The target was a DUF4248 domain-containing protein from Bacteroidaceae, possibly a single domain of the full protein. Its binding site combined a helical surface with a neighbouring loop bearing aromatic and basic side chains, and the binder was an antibody Fv.

Target sequence: MIQEEKAFIIKAYDKAELAELYSPGRTAAAALQTLYRWMQRNMPLQKELNEAGYNKYRHSFLKHEVAIIVKHLGEP

Starting design: VH: QVQLVQSGAEVKKPGASVKVSCKASGYTFTFGFIHWVRQAPGQGLEWMGYINFYNGNTKYNEKFRGKATMTSDTSASTAYMELSSLRSDDTAVYYCARSPFFGTGLDYWGQGTTVTVSS VL: DIVMTQSPSTLSASVGDRVTITCKASQDVGLAVAWYQQKPGKAPKLLISDAESLESGVPSRFSGSGSGTEFTLTISSLQPDDFATYFCQQAYEDRSTFGQGTKLEIK

All structures and binding effects described here were computed, and experiments would be needed to confirm them. Numbering is sequential along each chain, with no antibody scheme, and binder residues are marked heavy or light.

At the start, heavy Phe101 and Phe102 in CDR-H3 lay against the target's helical surface and its Tyr54, while heavy Ser99, Pro100 and Gly103 hydrogen-bonded to target Lys56. The light chain reached target Ala28, Ala29, Gln33, Tyr57 and His59. Each new design was built from and compared with the best so far, called the working design.

## Design 1: both chains

The predicted binding call for heavy Y54L/P100Y with light A91M/E93W was a large loss. Previously, heavy Tyr54 had rested on target Asn50, the heavy Pro100 backbone had bonded to target Lys56, and both light residues had grazed target Tyr57. The mutant could not be placed reliably. Replacing proline may have reshaped CDR-H3, but no single mutation could be blamed.

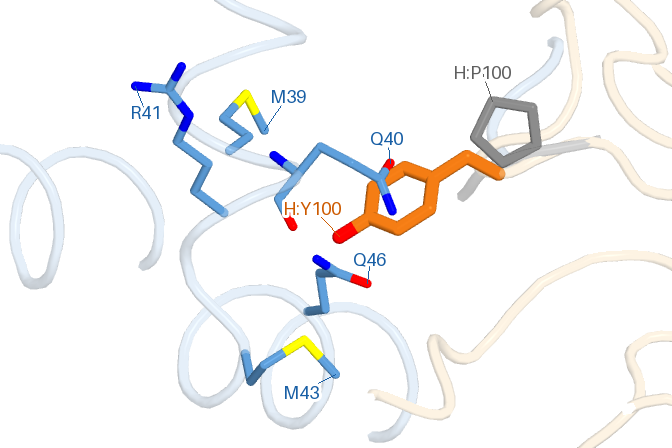
Heavy P100Y is overlaid on the earlier pose, with the old side chain gray, the new one orange and target Met39, Gln40, Arg41, Met43 and Gln46 blue. Each close-up shows one of several predicted models, with close polar atoms joined by dashes; a bond that most other predictions lack is treated as absent in the text.

## Design 2: light 31

With light L31I, the binder appeared in the model to bind about as tightly. In CDR-L1, leucine had covered target Ala28 and Ala29, whereas isoleucine reached only Ala29. A new hydrogen bond from light Glu52 to target Thr27 may have offset that loss. Leucine stayed.

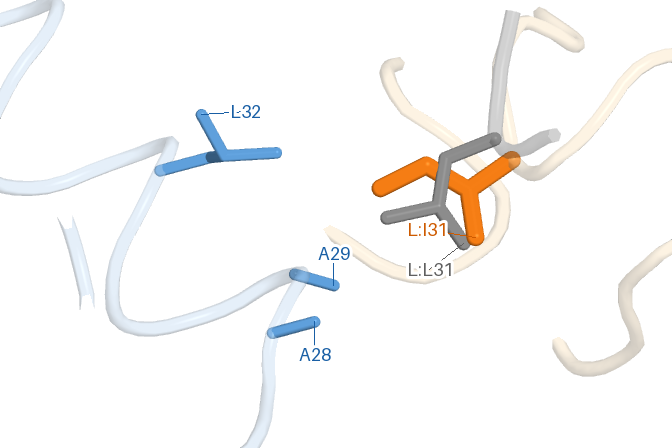
Light L31I is shown beside target Ala28, Ala29 and Leu32.

## Design 3: heavy 101

Heavy F101R was predicted to make a far poorer binder than the working design. Phenylalanine had lain against target Gln46, Asn50 and Tyr54, with its backbone bonded to target Gln40. Arginine yielded no dependable pose and was dropped. Partly burying a charge on this uncharged patch was probably costly.

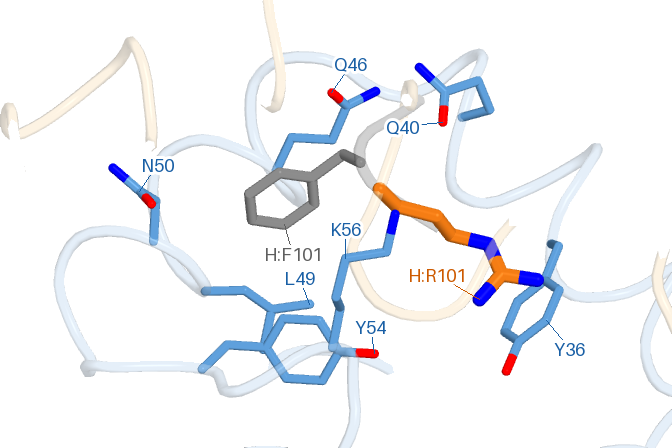
Heavy F101R is overlaid on the earlier pose near target Gln40, Gln46, Asn50 and Tyr54.

## Design 4: heavy 101

The heavy F101M change helped predicted binding. Methionine kept the ring's contacts with target Gln46, Asn50 and Tyr54 and added Leu49, although the backbone bond to target Gln40 disappeared. A flexible nonpolar chain may have followed this surface better than a rigid ring. This became the working design.

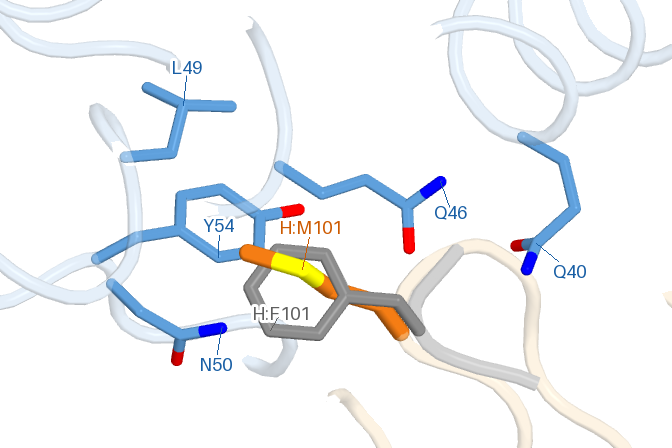
Heavy F101M is shown among target Gln40, Gln46, Leu49, Asn50 and Tyr54.

## Design 5: both chains

The computed call for heavy H35P/S99R/G103A with light L31Q was a large loss. Heavy Ser99 and the heavy Gly103 backbone had bonded to target Lys56, heavy His35 had brushed target Tyr57, and light Leu31 had covered target Ala28 and Ala29. No trustworthy pose emerged, and the set was discarded. Arginine near a lysine could have caused repulsion, and proline could have distorted the backbone, but neither was tested alone.

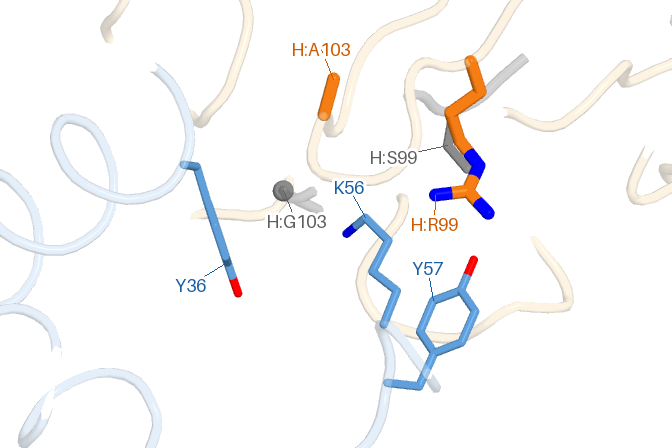
Heavy S99R/G103A is shown with target Tyr36, Lys56 and Tyr57.

## Design 6: heavy 31

With heavy F31L, the binder was predicted to hold the target about as tightly. This CDR-H1 ring had spanned target Met43, Gln46, Lys47 and Asn50. The smaller leucine retained Met43 and Gln46, while light Ser53 gained contact with target Gln33, perhaps compensating. The working design kept phenylalanine.

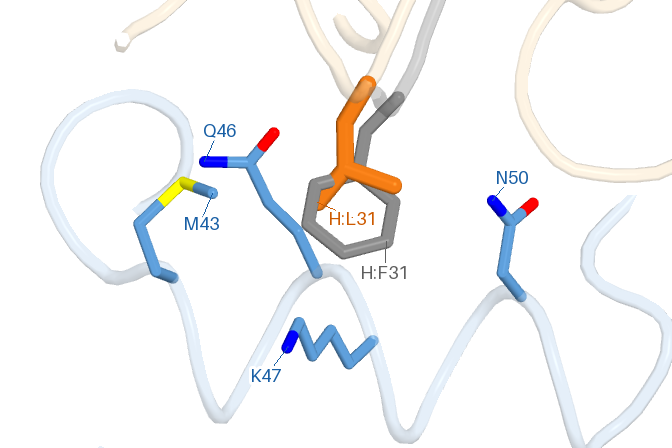
Heavy F31L is shown facing target Met43, Gln46, Lys47 and Asn50.

## Design 7: light 92

Light Y92T gave a better predicted binder than the working design. In CDR-L3, tyrosine had leaned on and hydrogen-bonded to target His59, whereas threonine only skimmed target Tyr57 and His59. Heavy Ser99 also lost its bond to target Lys56. However, heavy Trp47 and light Ser96 now met target Tyr57, suggesting that the smaller residue let both chains settle around that ring. The mutation was carried forward.

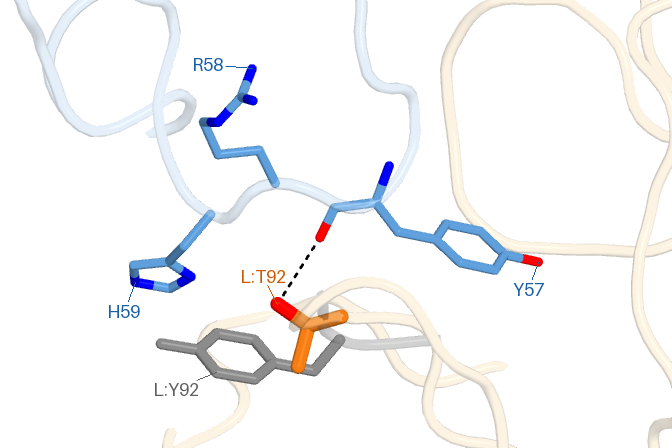
Light Y92T is shown beside target Tyr57, Arg58 and His59.

## Design 8: heavy 31

The heavy F31L change, now made alongside light Thr92, hurt predicted binding. Phenylalanine had touched target Met43, Gln46 and Lys47, but leucine held no consistent contact and was rejected. Since this mutation had earlier been neutral, its effect seemed to depend on how the rest of the binder sat.

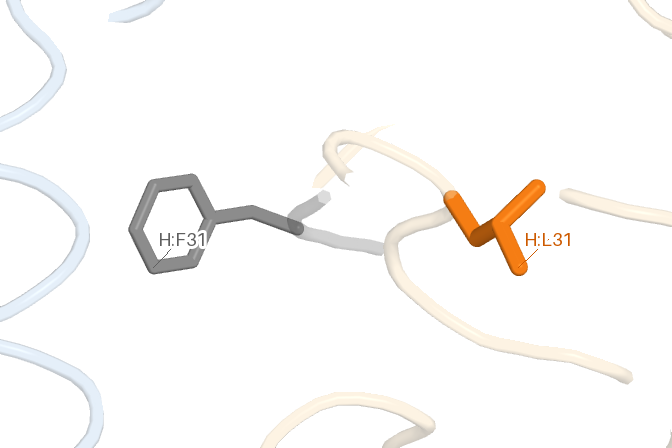
Heavy F31L is shown with the old binder laid onto the new pose.

## Design 9: heavy 101

The predicted call for heavy M101F was a large loss. Methionine had contacted target Gln46, Asn50 and Tyr54, with a backbone bond to Lys56. Phenylalanine kept that packing and added target Leu49, but lost the bond, and heavy Trp47 left target Tyr57. Meanwhile, heavy His35, Asn55 and Ser99 gained hydrogen bonds to target Tyr57, Asn50 and Lys56, respectively. These mixed changes did not explain so large a drop. Methionine stayed.

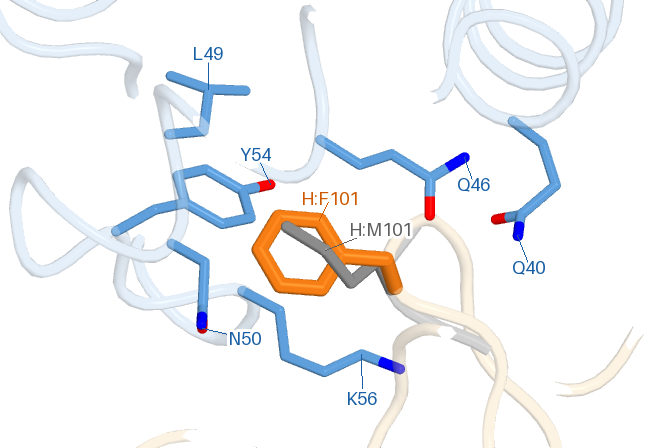
Heavy M101F is shown among target Gln46, Leu49, Asn50, Tyr54 and Lys56.

## Design 10: heavy 101

With heavy M101I, the modelled binder appeared to bind far less tightly. Isoleucine retained target Gln46 and Tyr54 but lost Asn50 and the backbone bond to Lys56, although heavy Ser99 regained its bond to that lysine. Methionine was kept again. Taken with arginine and phenylalanine, this result suggested that the position suited an uncharged, flexible, unbranched chain.

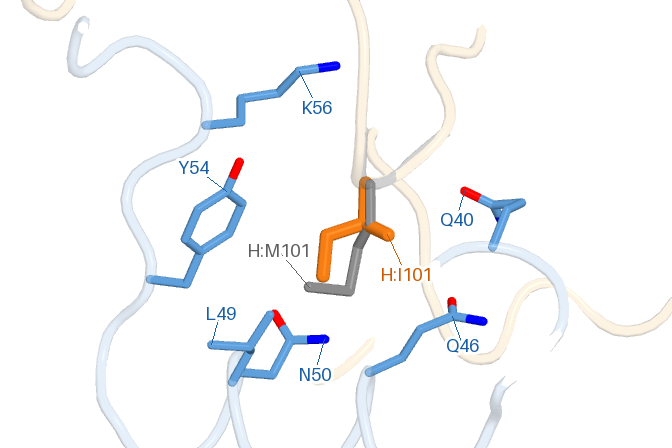
Heavy M101I is shown among target Gln46, Leu49, Asn50, Tyr54 and Lys56.

## Design 11: both chains

Heavy Y54S with light A91G/T92Y/E93T was predicted to make a better binder than the working design. In CDR-H2, heavy Tyr54 had rested on target Asn50 and Glu51 and bonded to the latter. Serine instead hydrogen-bonded to Asn50, while heavy Asn52 lost its own bond there. Unlike threonine, the restored light Tyr92 lay against target His59 and bonded to it through both backbone and side chain.

Light Gly91 and Thr93 only grazed target Tyr57, giving up alanine's packing and glutamate's backbone bond. Heavy His35 and Trp47 also left that ring, while heavy Phe33 reached it. Heavy Phe31 gained target Asn50, and heavy Ser99 bonded to target Lys56 again. The new polar contacts may have outweighed the losses, but no mutation could be credited alone. All four entered the working design.

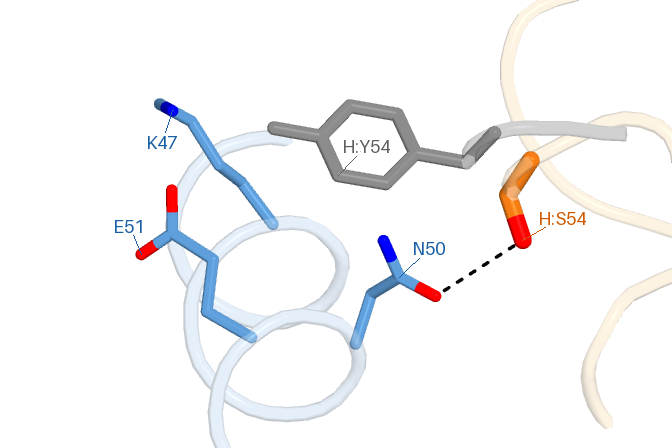
Heavy Y54S is shown beside target Lys47, Asn50 and Glu51.

## Design 12: both chains

Combining heavy F31N/H35M/F102I with light S53L hurt predicted binding severely. Heavy Phe102 had nestled among target Tyr36, Met39, Gln40, Gln46, Leu49 and Tyr54, and heavy Phe31 had covered target Met43, Gln46, Lys47 and Asn50. Heavy His35 had brushed target Tyr57, and light Ser53 had met target Gln33. The mutant had no reliable placement and was discarded. Losing both broad rings was a plausible but unisolated cause.

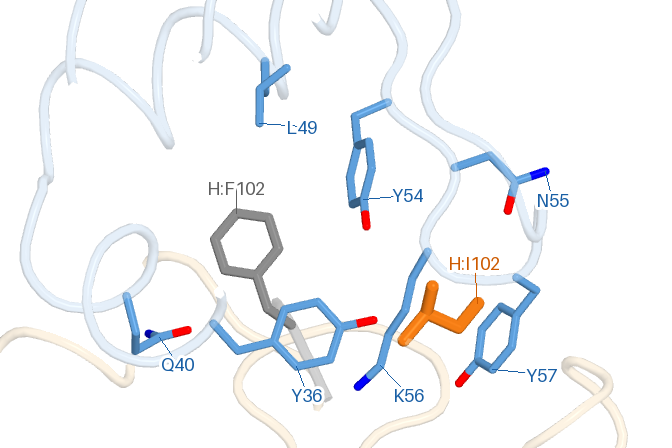
Heavy F102I is overlaid on the earlier pose near target Tyr36, Gln40, Leu49 and Tyr54.

## Design 13: light 94

The computed call for light D94S was essentially no change. Aspartate and serine both rested against target Tyr57, suggesting that this CDR-L3 contact did not need a negative charge. Aspartate stayed.

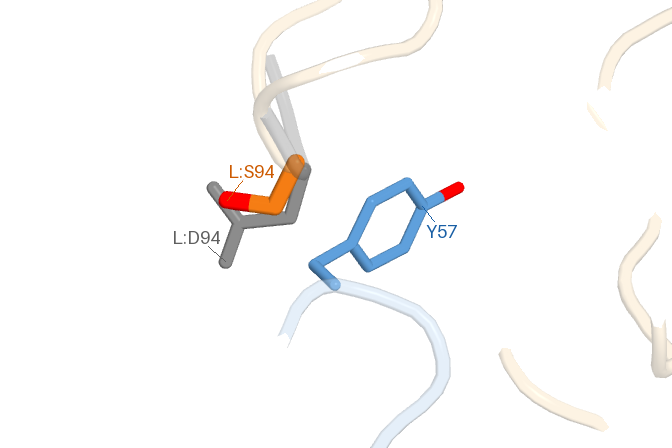
Light D94S is shown next to target Tyr57.

## Design 14: both chains

With heavy F33H/S99R/G103H and light G91S, the binder was predicted to bind far less tightly. Heavy Phe33 had lain against target Lys56 and Tyr57, heavy Ser99 and Gly103 had bonded to that lysine, and light Gly91 had skimmed that tyrosine. No convincing pose remained, and the set was dropped. As in design 5, added bulk and positive charge around the lysine may have been responsible.

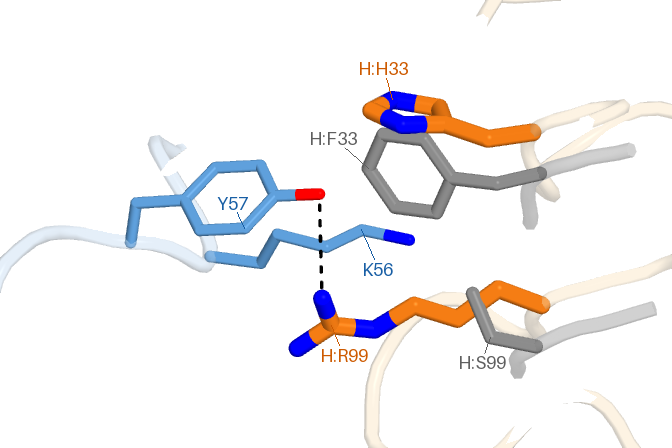
Heavy F33H/S99R is shown with target Lys56 and Tyr57.

## Design 15: heavy 99

Heavy S99E was predicted to be on par with the working design. Serine's hydrogen bond to target Lys56 gave way to packing and a salt bridge with it, plus a hydrogen bond to target Tyr57. The cost of stripping water from glutamate may have cancelled these gains. Serine was retained.

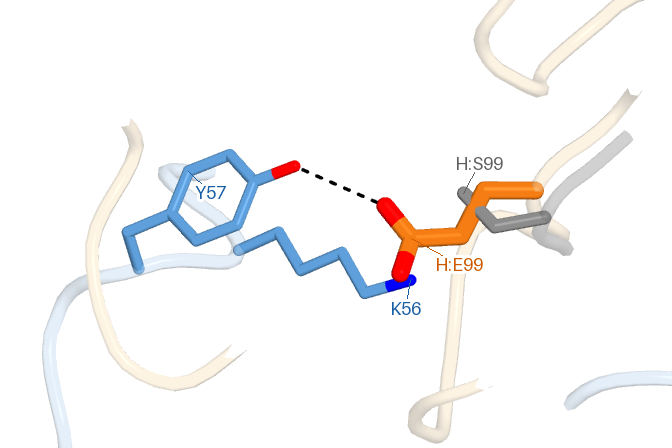
Heavy S99E is shown with target Lys56 and Tyr57.

## Design 16: light 94

The light D94E change was neutral for predicted binding. The longer glutamate touched target Tyr57 as aspartate had and found no new partner, again suggesting a tolerant position. The working design was unchanged.

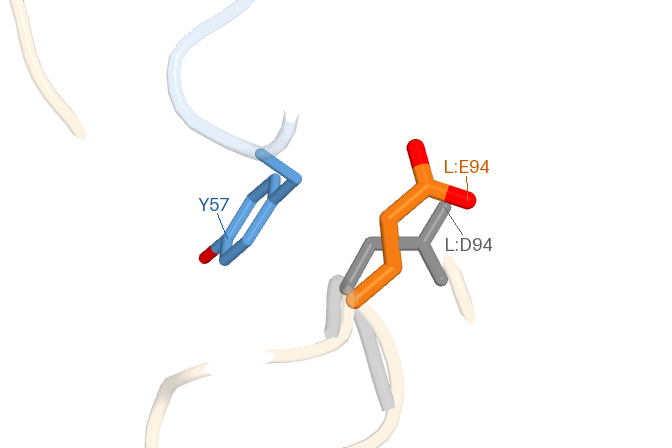
Light D94E is shown next to target Tyr57.

## What the predictions favored

Design 11 was the best overall, with a confidently modelled interface and far better predicted binding than the start. It carried heavy Y54S/F101M and light A91G/E93T, light 92 having returned to tyrosine.

Final design: VH: QVQLVQSGAEVKKPGASVKVSCKASGYTFTFGFIHWVRQAPGQGLEWMGYINFSNGNTKYNEKFRGKATMTSDTSASTAYMELSSLRSDDTAVYYCARSPMFGTGLDYWGQGTTVTVSS VL: DIVMTQSPSTLSASVGDRVTITCKASQDVGLAVAWYQQKPGKAPKLLISDAESLESGVPSRFSGSGSGTEFTLTISSLQPDDFATYFCQQGYTDRSTFGQGTKLEIK

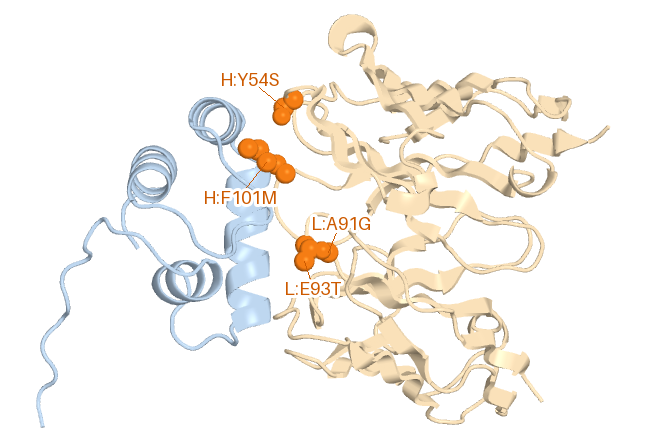
The final complex is shown with the target pale blue, the binder pale orange and side chains that differ from the start as orange spheres.

The predictions favored nonpolar CDR-H3 side chains against the surface around target Gln46, Leu49 and Tyr54. The clearest preference was for flexible methionine at heavy 101. Phenylalanine packed broadly at heavy 102, though it was never varied alone, and was more dependable than leucine at heavy 31.

Around target Lys56, the favored arrangement was serine or glutamate at heavy 99, backbone bonds from heavy Pro100 and Gly103, and the ring of heavy Phe33, which joined heavy Tyr50 on target Tyr57. Heavy Ser54 at target Asn50 and light Tyr92 at target His59 were favored as a set with light Gly91 and Thr93. Light 31 tolerated isoleucine, and light 94 accepted serine or glutamate.

The predictions argued against arginine, isoleucine or phenylalanine at heavy 101. Less directly, they discouraged combinations that replaced heavy Pro100, removed the rings at heavy 31 and 102, or crowded target Lys56 with bulky or positive side chains.